Researcher: The target is Rpo11, a DNA-directed RNA polymerase subunit from Nitrososphaerota: MNAEVISSEPKEISISVTETDIGVLYIIQHELLKASNVDFAGVIVKHPLTNECWMRINSSSKPLTEVKKSAESAIKMADEFKQLFSSKLG

The starting design is an 87-residue minibinder: DDEEDLSSILSTLMSAFDEVLEDALEDAEDPDEREERIDRMEDIMDSLRERVEEESAGGDPDAFRALARLERREAYFRRRLEKLREQ

In silico complex, binder last:
Amino acid sequence: MNAEVISSEPKEISISVTETDIGVLYIIQHELLKASNVDFAGVIVKHPLTNECWMRINSSSKPLTEVKKSAESAIKMADEFKQLFSSKLG
Amino acid sequence: DDEEDLSSILSTLMSAFDEVLEDALEDAEDPDEREERIDRMEDIMDSLRERVEEESAGGDPDAFRALARLERREAYFRRRLEKLREQ
Repeated sequence: MNAEVISSEPKEISISVTETDIGVLYIIQHELLKASNVDFAGVIVKHPLTNECWMRINSSSKPLTEVKKSAESAIKMADEFKQLFSSKLG
Repeated sequence: DDEEDLSSILSTLMSAFDEVLEDALEDAEDPDEREERIDRMEDIMDSLRERVEEESAGGDPDAFRALARLERREAYFRRRLEKLREQ
């Protein structure tokens, strides 16, 4: 997986992500929209055949920090699913 | 380096979600047992969705956002399980 910053402004960032499942980006998008200082979080499929996706985030402060925080929160939630399956599948 | 940090965190996230599936299927070596395990995982997710939908039936905006977050994680797992089932 490779992430590149396409553009970076004080309150707006656009990133390109390759070699990933788009579902990962949708998970991050929904975590971002939890934050009251995030005004916009979008996922755009640029090239379906090359699997290139963009994310655009508008935040009142430090959009890159918000992306990192959202990814960390989603990692914690993966552990919750791991425990769910472990308990139910036995 | 912001790009390197971001790539690392996103890779960690994808690995964390894939480990959920790998752990759940680790001891299902037989193809028939593997398919049964995948079916059970989908049933577990269906049950979780039903419970969250009941809790959010009151129209609470926070409950709607929680449901949307669950749906994205569930959709990710269902796509990955379908690919594994085809192997």

How does it sit?

Modeller: All structures and binding outcomes here are computed predictions, not measurements. The binder has three helices. Helix 1 lays L6, L10, L13, F17 and V20 along a largely hydrophobic surface running from the target's strands onto its helices. Helix 2 covers target F85 and L89, while helix 3 meets target Y26, I27, H30 and F81.

Researcher: Say whether R40Q, in the binder's helix 2, raises binding.

Modeller: It doesn't; predicted binding is about flat. Arginine hydrogen-bonds to the backbone of target K88 and rests against L89. Glutamine keeps only the L89 contact, so that hydrogen bond seems dispensable. The starting design remains the incumbent, our best so far.

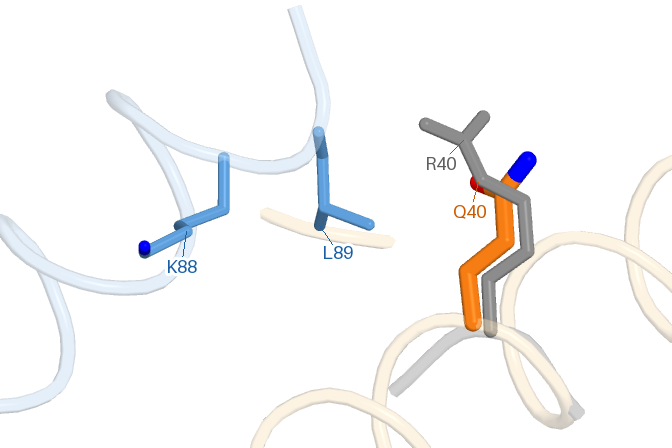
R40Q beside target K88 and L89, with the old side chain gray, the new one orange and target residues blue. Each close-up shows one of several predicted models, with close polar atoms joined by dashes; the discussion ignores those that don't recur across predictions.

Researcher: With R72V in helix 3, is binding tightened or loosened?

Modeller: Tightened greatly, by the look of the prediction. Arginine lies against target Y26 and H30; valine keeps both and adds I27. A compact, branched hydrophobe probably suits this patch better than a long charged chain. Elsewhere, binder E19 gains a salt bridge to target K82, and binder E74 meets target F81. R72V is carried forward.

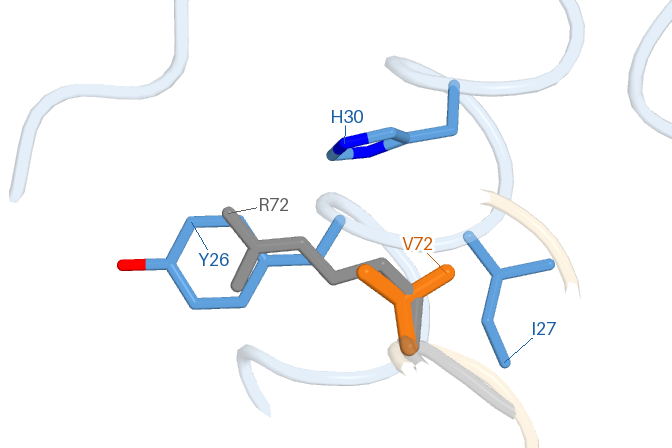
R72V with target Y26, I27 and H30.

Researcher: If the incumbent acquires Y76F in helix 3, which direction would binding move?

Modeller: Sharply downward, the prediction says. Both rings touch target D21, G23, V24 and I27, so those contacts don't explain the drop. Tyrosine's hydroxyl may suit the polar surroundings of D21, though no hydrogen bond is assigned to it. Tyrosine stays.

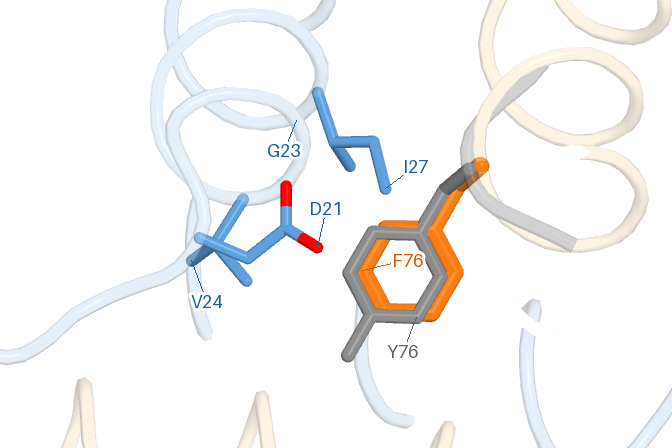
Y76F among target D21, G23, V24 and I27.

Researcher: Briefly: D2F, at the start of helix 1, and binding?

Modeller: Impairs it, as modelled. In the incumbent, aspartate touches target L64 and forms a salt bridge with K68. Phenylalanine retains L64 but cannot pair with the lysine, and the ring apparently fails to repay that loss.

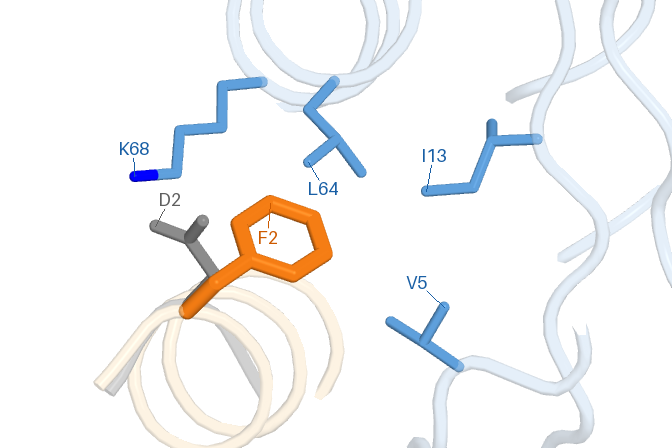
D2F near target V5, I13, L64 and K68.

Researcher: Your verdict on L6V in helix 1: a help, a hindrance, or neither?

Modeller: A predicted hindrance. Leucine reaches A3 and I15 on the target's strands, as well as L64. The shorter valine touches only target L64 and K68, and binder L10 also loses target V17. This position seems to need enough length to reach the strands.

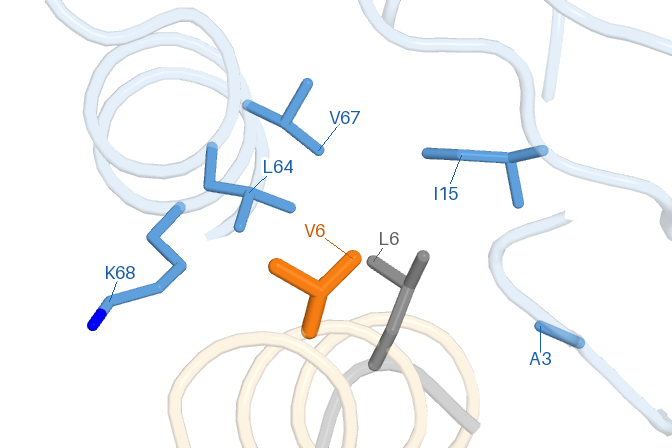
L6V with target A3, I15, L64, V67 and K68.

Researcher: Say whether L70D, in helix 3, raises binding.

Modeller: It doesn't; it lowers predicted binding a great deal. Leucine sits against target F81, whereas aspartate finds no lasting partner on the target. The likely cost is both the lost hydrophobic contact and a charge placed near a nonpolar ring.

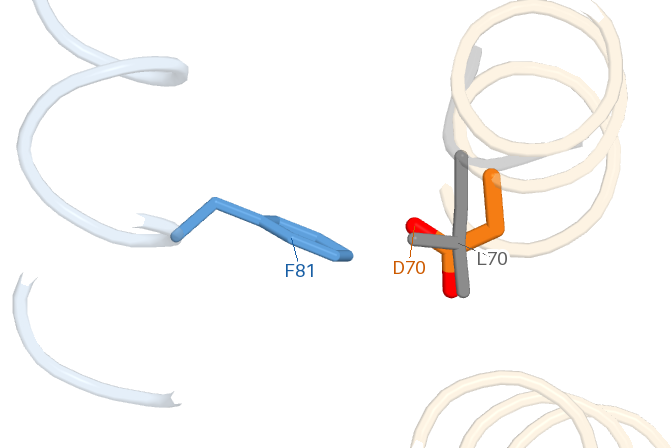
L70D beside target F81.

Researcher: With V72M, is binding tightened or loosened?

Modeller: Much loosened, going by the prediction. Methionine holds on to target Y26 and H30 but gives up valine's contact with I27, leaving the partners arginine has in the starting design. Hydrophobicity alone appears insufficient; a long, flexible chain may fit poorly here.

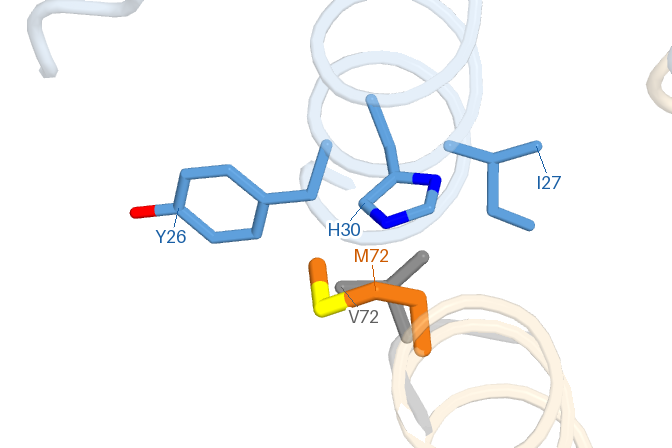
V72M against target Y26, I27 and H30.

Researcher: Suppose the incumbent acquires A16G, in the middle of helix 1. Which way would binding move?

Modeller: A long way downward is the expectation. Alanine only grazes target I75 and A78, and glycine just brushes A78. So small a difference hardly explains the result. Glycine tends to destabilize helices, however, which could be why binder L6 and L10 lose target L64 and I28, respectively.

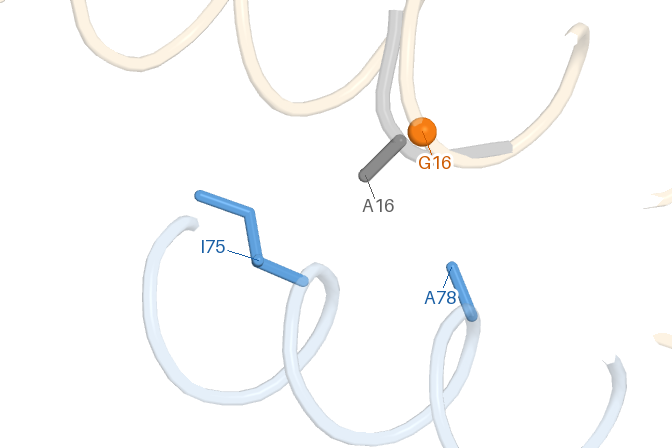
A16G near target I75 and A78.

Researcher: Briefly: E3L, early in helix 1, and binding?

Modeller: It is predicted to impair it. Glutamate lies along target E4 and V5 and hydrogen-bonds to the V5 backbone. Leucine touches both and adds target A3, but its side chain cannot make that bond. The salt bridge from binder R73 to target E31 also goes. This strand seems to prefer a polar partner.

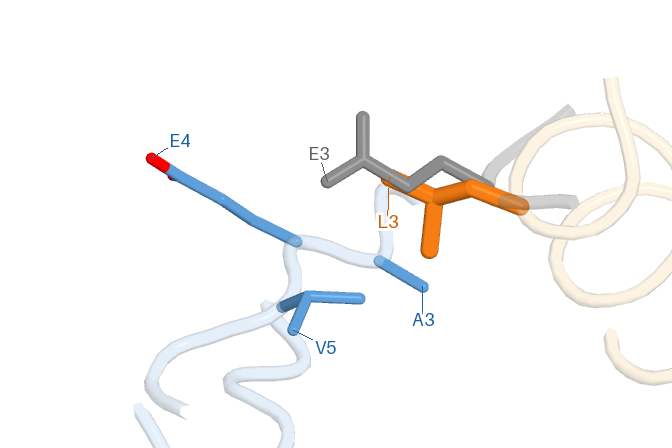
E3L alongside target A3, E4 and V5.

Researcher: Could you give me your verdict on F17L in helix 1: help, hindrance, or neither?

Modeller: A help, as computed. Phenylalanine contacts target I27 and A78; leucine contacts V24 and I27. The smaller side chain may settle more easily between the target's helices. Binder I9, L10 and M14 each lose a contact, so the gain is not obviously from more packing. F17L joins R72V in the incumbent.

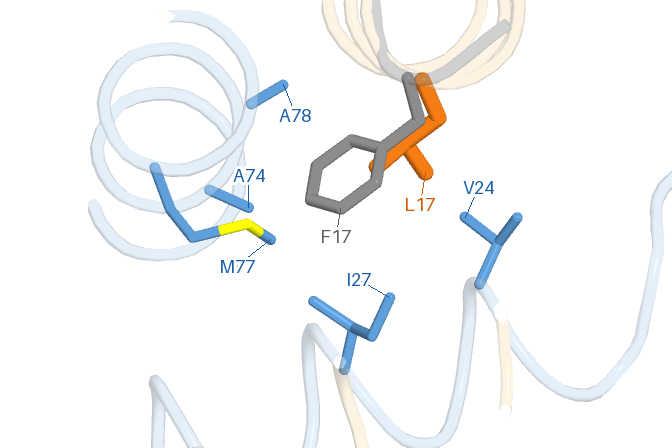
F17L among target V24, I27, A74, M77 and A78.

Researcher: Say whether R65A, in helix 3, raises binding.

Modeller: It doesn't; modelled binding is essentially level. Neither arginine nor alanine engages the target consistently, which probably accounts for the indifference. The edit is not kept.

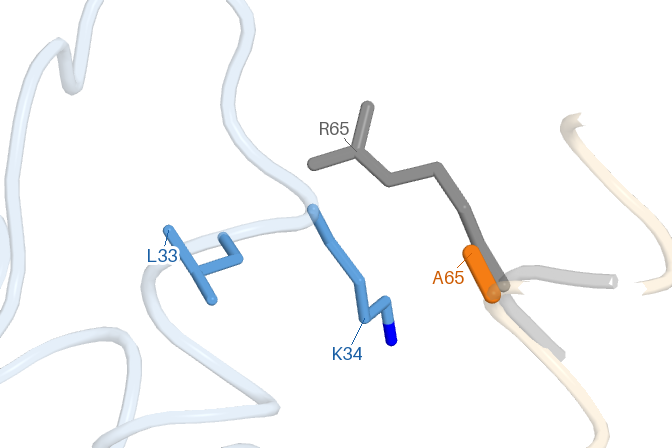
R65A with target L33 and K34.

Researcher: With V72F, is binding tightened or loosened?

Modeller: Loosened severely, in the prediction. Phenylalanine touches target Y26, I27 and H30 just as valine does, while binder Y76 loses target D21. Reaching I27 is therefore not enough. Taken with arginine and methionine, this trial suggests a site that accommodates a small side chain best.

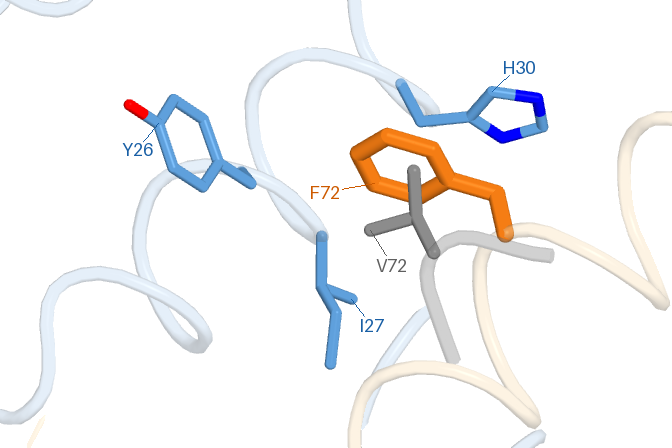
V72F beside target Y26, I27 and H30.

Researcher: If the incumbent takes on D2L, where would binding go?

Modeller: Steeply downward, by the computation. Leucine preserves aspartate's contact with target L64 but forfeits the K68 salt bridge, and binder I9 loses that lysine too. Both hydrophobic replacements at position 2 fare worse, pointing to the negative charge as the useful feature.

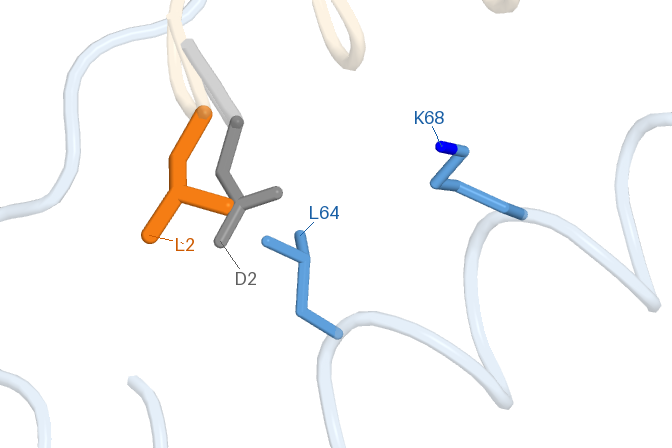
D2L with target L64 and K68.

Researcher: Briefly: R73L, in helix 3, and binding?

Modeller: Impairs it, according to the prediction. Arginine lies against target M77 and F81 while pairing with E31. Leucine keeps the nonpolar contacts and adds target I27, but loses the salt bridge. Binder R69 picks up E31, seemingly without compensating. Arginine's combination of hydrocarbon stem and charged tip probably suits this mixed surface.

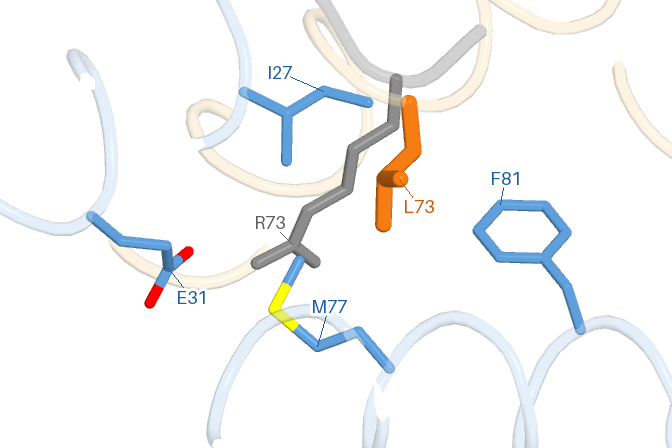
R73L among target I27, E31, M77 and F81.

Researcher: And your verdict on E71R in helix 3: a help, a hindrance, or neither?

Modeller: Neither, really, for predicted binding. The position has no persistent target contact with either residue, so even reversing its charge seems to matter little. The incumbent keeps glutamate.

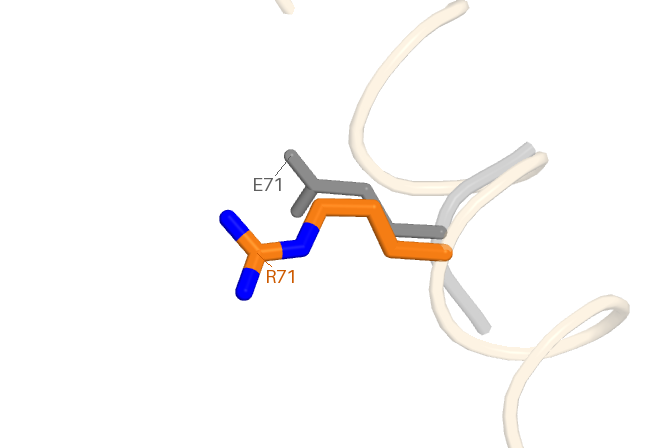
E71R, with no target residue near enough to draw.

Researcher: Say whether S7Q, in helix 1, raises binding.

Modeller: It doesn't; it lowers computed binding. Serine hydrogen-bonds to the backbone of target A3. The longer glutamine bonds to the backbone of target M1 instead and touches N2. A bond to the presumably mobile chain end may be worth less than one to the strand.

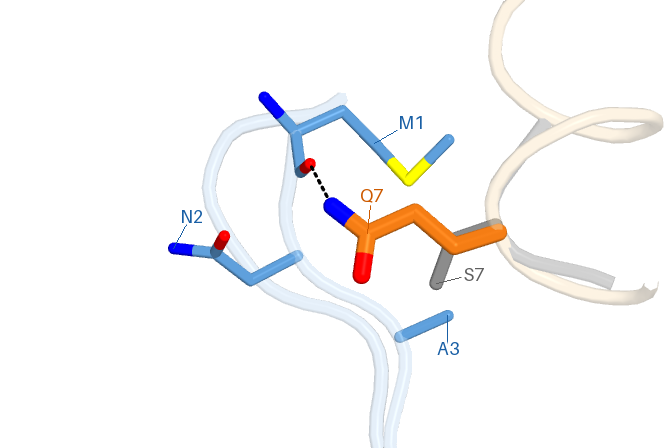
S7Q alongside target M1, N2 and A3.

Researcher: Which design comes out best overall?

Modeller: R72V+F17L, which is predicted to bind far better than the start, with a confidently modelled interface: DDEEDLSSILSTLMSALDEVLEDALEDAEDPDEREERIDRMEDIMDSLRERVEEESAGGDPDAFRALARLEVREAYFRRRLEKLREQ

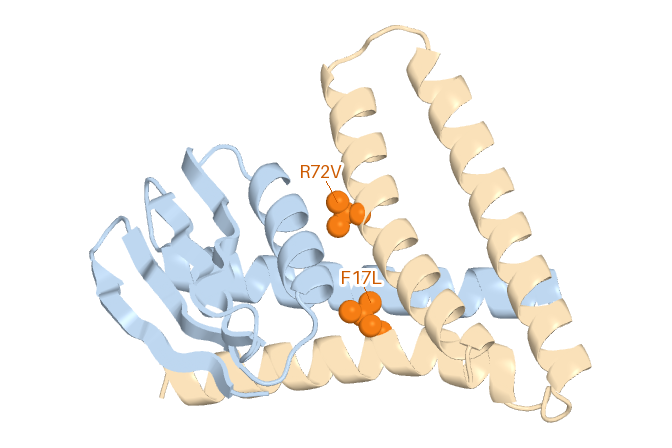
The final complex, with the target pale blue, the binder pale orange and the R72V+F17L side chains as orange spheres.

Researcher: What does this target want from a binder?

Modeller: The predictions favor hydrophobic side chains sized to their sites: compact valine at binder position 72 against target Y26, I27 and H30; leucine at 17 against target V24 and I27; leucine at 6 to reach the strands; and leucine at 70 against target F81. Binder L13, V20 and I44 also make broad contacts, though no trial tests them.

Around that core, they favor binder D2 pairing with target K68, binder R73 pairing with target E31, and binder E3 and S7 hydrogen-bonding to the strand backbone. They also prefer tyrosine to phenylalanine at 76, and alanine to glycine at 16. Binder positions 40, 65 and 71 tolerate the edits tried.

What they disfavor is a long or bulky residue at 72, a shortened one at 6, a lengthened one at 7, an acid at 70, and trading the polar contacts at 2, 3 or 73 for hydrophobic ones.